Client: The target is a DUF1273 domain-containing protein from Bacillota: MSSCALTGHRELRRDFSEDLLEKQLEDLIENGTDTFYCGMAVGFDLVCAKILLRCKERYPLKLIACIPHPNQSERFSAYWKKEYEECVAKADERVIVSKEYTDGCMQKRNRYMVDHADFVFAYLFSETGGTAATVRYAKQKGKPIRYYGQPYMPFYN

The starting design is a 90-residue minibinder: MKIEKQIKELEKELSKYFDKKMVERVKKSLKSQIEYLKKQDLEEAEQQAKDYLKLLSIQLSRKLDKKPAKKILKIFKKILDSFIEELKKQ

Predicted structure:
């Protein structure tokens, strides 16, 4: 079995499809991924977390919430804060990488996820920002990357 | 034309171990992956082809014994290498 680090933009572009994301996450699970490291950020991360928590009803898998600091959701909208709290409560494990906010805590969280995963699944459309930096780190560490929107891998179950 | 012949080689080898439905799904998936790579810069296409082969190696090791898995992976690699060479000429 293998483990996946999830990374993606907070912004979900107009053509983003949750149905496609669910199918691609199910494809990863059916191909032997049983552990997902999620940064719990607004956007891609929390949409993935919600989907994976539904998938737990049908598949044996772990969701590991990787939290940069205890007050991560303080500035989230009411909608995303509620989603965050539900997902964190239902996660199988919680890892908090810093006791408080520091300028580097988001990067520390992202690198923790990459270091502990066999591969990365990324929603990336910009060369700047935390997602781009995480993808560059994963490439540097030799971790294979799959991208949202790539075709399914050929073999599964 | 070279890629077409290599896909036929892949189909023949896969048919030794998988039913027709699985072989057709694999062919469609590979062709779709090639179309996706066409949309990338050369450097990115090369990296994504490497990543695809790494993940495919893991899938094959779960489905087949070591020797058949290695043989099939080599054919996938030949196909992707041929595609990358075509990109370099454009």
């Amino acid at each position: 079995m293998s483990s996946c680090a999830l990374t993606g933009h907070r912004e979900l572009r107009r053509d983003f499809s949750e149905d496609l994301l669910e199918k691609q996450l199910e494809d990863l699970i059916e191909n032997g991924t049983d552990t997902f490291y999620c940064g719990m950020a607004v956007g891609f991360d929390l949409v993935c977390a919600k989907i994976l928590l539904r998938c737990k009803e049908r598949y044996p898998l772990k969701l590991i919430a990787c939290i940069p600091h205890p007050n991560q959701s303080e500035r989230f909208s009411a909608y995303w804060k509620k989603e965050y709290e539900e997902c964190v409560a239902k996660a199988d494990e919680r890892v908090i990488v810093s006791k408080e906010y520091t300028d580097g805590c988001m990067q520390k969280r992202n690198r923790y996820m990459v270091d502990h995963a066999d591969f990365v699944f990324a929603y990336l459309f910009s060369e700047t920002g935390g997602t781009a930096a995480t993808v560059r780190y994963a490439k540097q560490k030799g971790k294979p990357i799959r991208y949202y929107g790539q075709p399914y891998m050929p073999f599964y179950n | 034309m070279k890629i077409e012949k290599q896909i036929k080689e892949l189909e023949k080898e896969l048919s030794k171990y998988f039913d027709k439905k699985m072989v057709e799904r694999v062919k469609k998936s590979l062709k779709s992956q090639i179309e996706y790579l066409k949309k990338q810069d050369l450097e990115e296409a090369e990296q994504q082809a490497k990543d695809y082969l790494k993940l495919l190696s893991i899938q094959l090791s779960r489905k087949l014994d070591k020797k058949p898995a290695k043989k099939i992976l080599k054919i996938f690699k030949k196909i992707l290498d041929s595609f990358i060479e075509e990109l370099k000429k454009q």

Where do they meet?

Consultant: Mostly along the target's C-terminal strand and the loop after it. Binder helix 3 lies against target Pro144 to Tyr147, helix 2 follows the loop, and several nonpolar binder residues surround target Phe155. All structures and binding effects here are computed, not measured.

Client: Which way does affinity move with the binder swaps Tyr36→His and Gln48→His?

Consultant: Sharply downward, in the prediction. Tyr36 in helix 2 rests on target Gln150 and Pro151, while Gln48 in helix 3 touches target Tyr147 and hydrogen-bonds to Gln150. Histidines may lack the reach, but the mutant has no reliable pose to inspect.

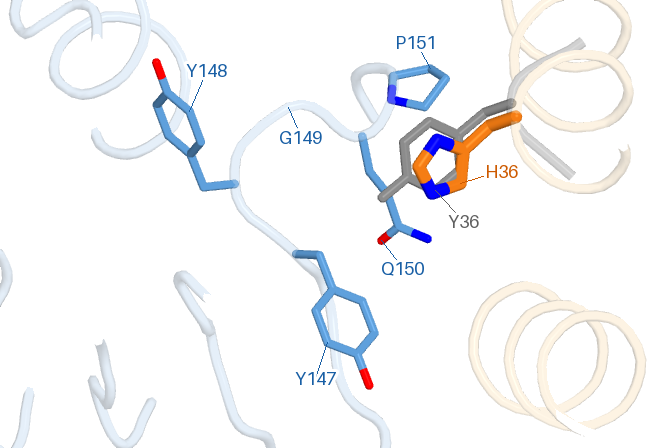
Tyr36→His near target Gln150 and Pro151, with the old side chain gray, the new one orange and target residues blue. Here and below, any dashes link polar atoms that lie close in one sampled model; some don't hold up in repeat predictions, and the text doesn't count them.

Client: Summarise the consequence of Ser29→Met with Leu56→Tyr.

Consultant: Greatly reduced predicted binding. Ser29 in helix 2 hydrogen-bonds to the backbone of target Tyr152, and Leu56 in helix 3 meets target Pro154 and Phe155. Larger side chains could crowd this loop, though the mutant's placement is uncertain.

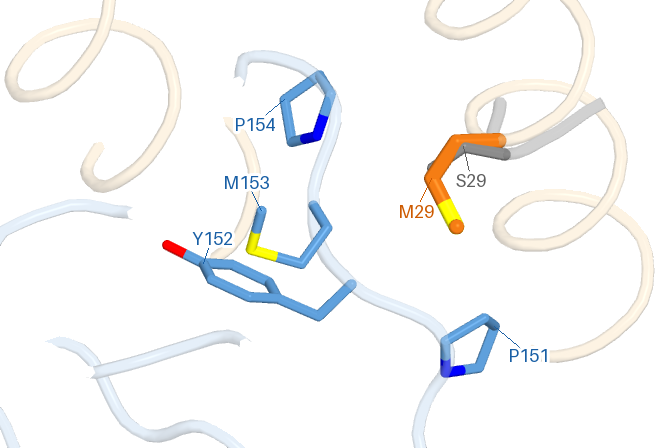
Ser29→Met beside target Pro151 to Pro154.

Client: What is Tyr36→His with Leu56→Met likely to do?

Consultant: Likely diminish binding severely, with no dependable complex predicted. Both original residues lie against the target loop. Methionine keeps leucine's nonpolar character but not its branched shape, and either swap could be responsible.

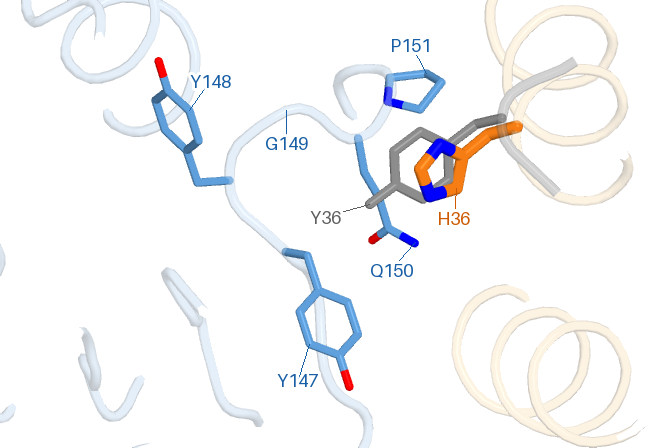
Tyr36→His beside target Tyr147 to Pro151.

Client: Where does affinity go with Val26→Ala and Phe76→Tyr?

Consultant: Upward, as modelled, so this becomes the working design. In helix 2, Ala26 keeps valine's contact with target Phe155 but gives up Pro154. In helix 4, Tyr76 meets Phe155 as phenylalanine does. Binder Arg25 gains hydrogen bonds to the backbone of target Met153 and Pro154, while binder Gln59 loses target Asn31. The smaller alanine may let the loop settle closer, but neither swap is tested alone.

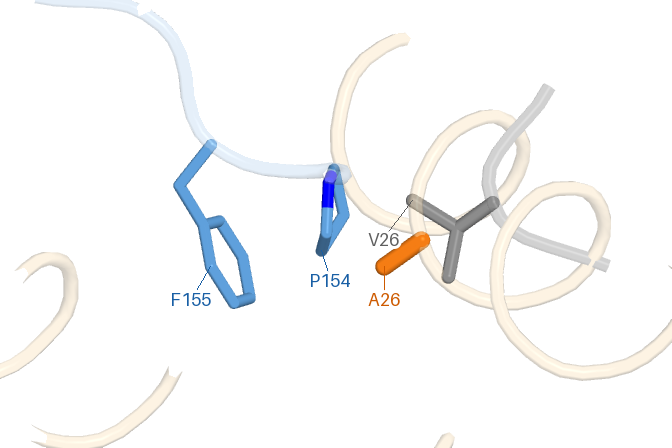
Val26→Ala with target Pro154 and Phe155.

Client: How would you sum up Gln48→Met with Gln59→Trp?

Consultant: Much weaker predicted binding than the working design. Met48 still touches target Tyr147 but loses the hydrogen bond to Gln150. Further along helix 3, Trp59 meets target Asn31 and Met153, giving up glutamine's packing and backbone hydrogen bond at Phe155. Nonpolar bulk seems a poor substitute for these polar links.

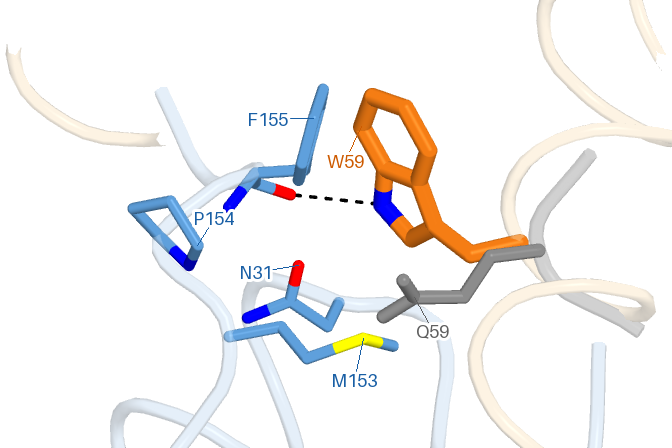
Gln59→Trp with target Asn31, Met153 and Phe155.

Client: What should I expect from Leu56→Val and Gln59→Leu?

Consultant: A large predicted loss of binding. Leu56 spans target Met153 to Phe155, which the shorter valine may struggle to cover, and leucine's side chain cannot make Gln59's hydrogen bond. No trustworthy pose emerges to confirm either idea.

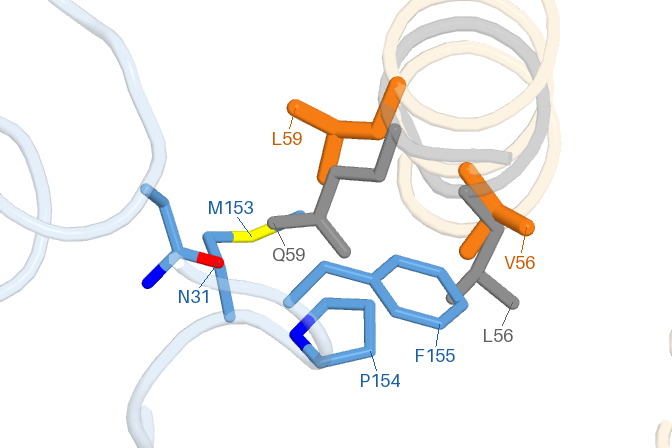
Leu56→Val and Gln59→Leu near target Asn31 and Met153 to Phe155.

Client: In which direction do Glu44→Ile and Arg62→Tyr take affinity?

Consultant: Steeply downward, by prediction. At opposite ends of helix 3, Glu44 forms a salt bridge with target Lys139, and Arg62 hydrogen-bonds to target Ser2 and the Asn31 backbone. Neither replacement finds a lasting partner, and hydrogen bonds elsewhere vanish too, suggesting that one or both charged residues help align the helix.

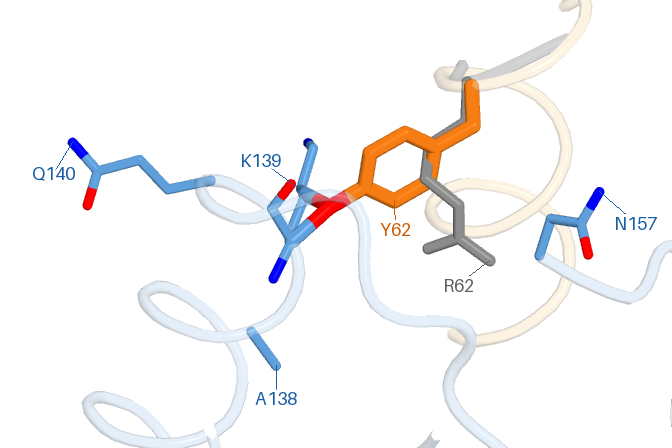
Arg62→Tyr with target Ala138 to Gln140 and Asn157, the old binder overlaid on the new pose.

Client: Summarise Ser29→Ile with Gln48→Ile.

Consultant: Strongly reduced binding in the model. Ile29 touches target Met153 and Pro154, and Ile48 retains target Tyr147. However, the hydrogen bonds to the target's Tyr152 backbone and Gln150 are gone, and packing apparently does not compensate.

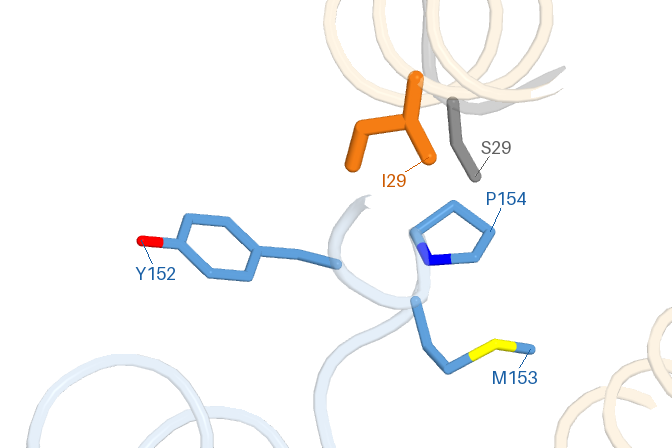
Ser29→Ile beside target Tyr152 to Pro154.

Client: What are Glu44→Tyr and Gln48→Met likely to do?

Consultant: Diminish predicted binding considerably. Tyr44 trades the salt bridge with target Lys139 for packing on target Leu124, Ser126 and Glu127, plus backbone hydrogen bonds there. Met48 again loses target Gln150, and binder Arg25 loses part of its hold on the loop. New contacts can come at the expense of established ones.

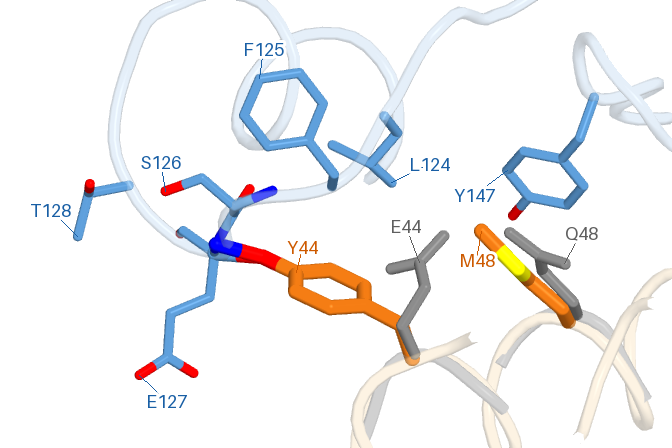
Glu44→Tyr and Gln48→Met with target Leu124 to Thr128 and Tyr147, the old binder overlaid on the new pose.

Client: Which way does affinity shift with Lys28→Ile and Tyr76→Arg?

Consultant: Far downward, as computed. Position 28 in helix 2 only grazes target Tyr152 with either side chain, whereas Arg76 loses tyrosine's contact with target Phe155. Putting a charge beside that nonpolar cluster is the more plausible cause, though it is not isolated.

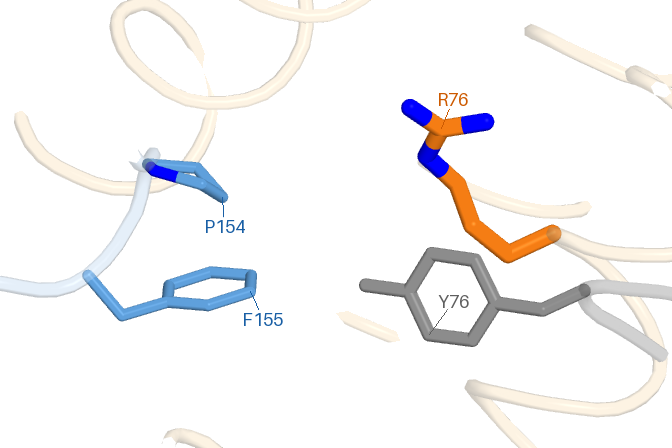
Tyr76→Arg near target Pro154 and Phe155.

Client: What is the consequence of Lys63→Leu with Asp65→Lys?

Consultant: Enhanced predicted binding, and both swaps join the working design. Lys63 in helix 3 touches target Asn157 and hydrogen-bonds to the Tyr156 backbone. Leu63 instead leans on target Phe155, perhaps shielding the ring better from water. Binder loop position 65 has no persistent target contact either way, so contacts cannot explain any part it plays.

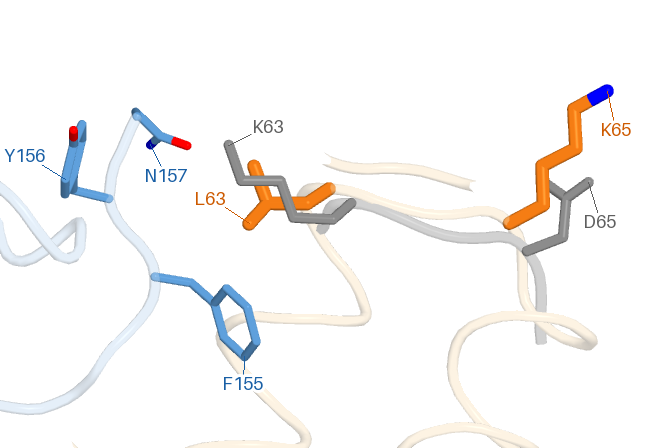
Lys63→Leu and Asp65→Lys with target Phe155 to Asn157.

Client: What is the likely effect of Arg25→Tyr with Ser32→Ala?

Consultant: Binding is expected to weaken. In helix 2, Tyr25 lies against target Tyr152, Pro154 and Tyr156 but lacks arginine's hydrogen bonds to the Met153 and Pro154 backbone, which may explain the drop. Ala32 touches target Pro151 just as serine does.

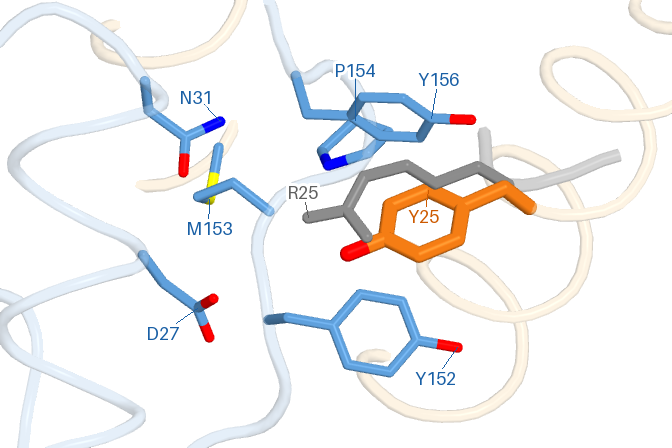
Arg25→Tyr with target Tyr152, Met153, Pro154 and Tyr156.

Client: Where does affinity move with Arg25→Tyr and Gln33→Glu?

Consultant: A long way down, in the prediction. Glu33 in helix 2 turns a hydrogen bond with target Arg146 into a salt bridge and bonds to target Gln150, which binder Gln48 loses. Tyr25 hydrogen-bonds to target Asp27, Asn31 and the Met153 backbone but leaves Tyr152 and Pro154. These attractive-looking bonds may displace a better arrangement.

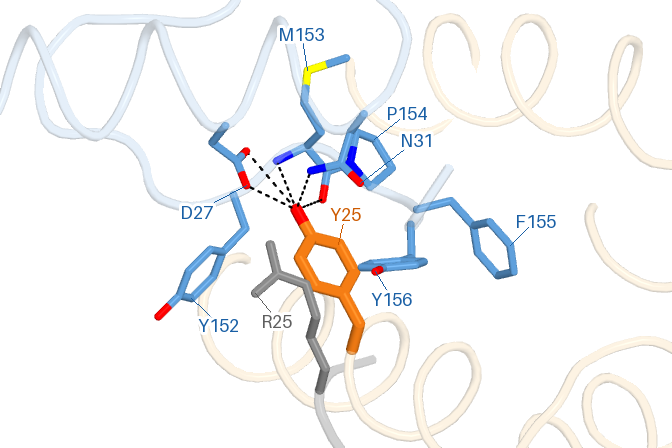
Arg25→Tyr with target Asp27, Asn31 and Tyr152 to Tyr156.

Client: Sum up Arg25→Tyr with Gln48→Val.

Consultant: Heavily reduced predicted binding, without a credible pose. The mutant removes both the arginine that grips the target loop's backbone and the glutamine that bonds to target Gln150, possibly leaving the loop too loosely held.

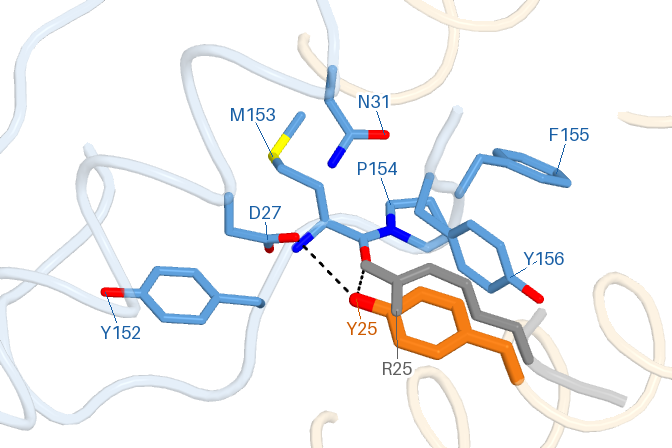
Arg25→Tyr near target Asp27, Asn31, Met153 and Pro154.

Client: What are Ser32→Ala and Ile58→Met likely to do?

Consultant: Likely enhance binding, according to the model, so both enter the working design. Ile58 in helix 3 only brushes target Ser2, while the longer, flexible methionine reaches target Asp118. Ala32 stays on target Pro151, a suitably nonpolar neighbour, and binder Tyr36 gains target Gly149. Either swap could contribute.

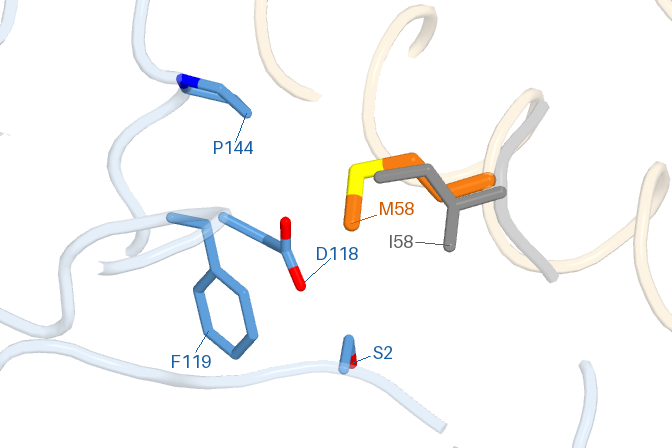
Ile58→Met with target Ser2, Asp118, Phe119 and Pro144.

Client: Which design comes out best overall?

Consultant: The one carrying Val26→Ala, Ser32→Ala, Ile58→Met, Lys63→Leu, Asp65→Lys and Phe76→Tyr. Its interface is confidently modelled, and its predicted binding is far better than the starting design's: MKIEKQIKELEKELSKYFDKKMVERAKKSLKAQIEYLKKQDLEEAEQQAKDYLKLLSMQLSRLLKKKPAKKILKIYKKILDSFIEELKKQ

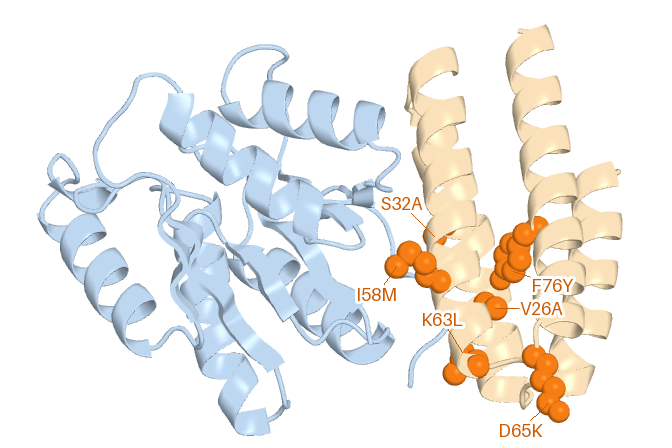
The final complex, with the target pale blue, the binder pale orange and side chains that differ from the start as orange spheres.

Client: So what does this target want from a binder?

Consultant: The predictions favor a largely nonpolar pocket around target Phe155, built from binder Leu14, Phe18, Met22, Ala26, Leu56, Leu60, Leu63 and an aromatic at 76. Small side chains suit binder positions 26 and 32. Binder Tyr36 covers target Gly149 to Pro151, binder Leu55 sits on target Phe119, Pro144 and Arg146, and binder Met58 extends to target Asp118.

They also favor keeping the polar links: binder Arg25, Ser29 and Gln59 to the target loop's backbone, Gln48 to target Gln150, and Glu44 to target Lys139. They argue against trading those for nonpolar or aromatic bulk, reshaping Leu56, or placing arginine at 76. Since every mutant pairs two swaps, these preferences are inferences, firmest at Gln48 and Leu56, where every replacement accompanies a large predicted loss.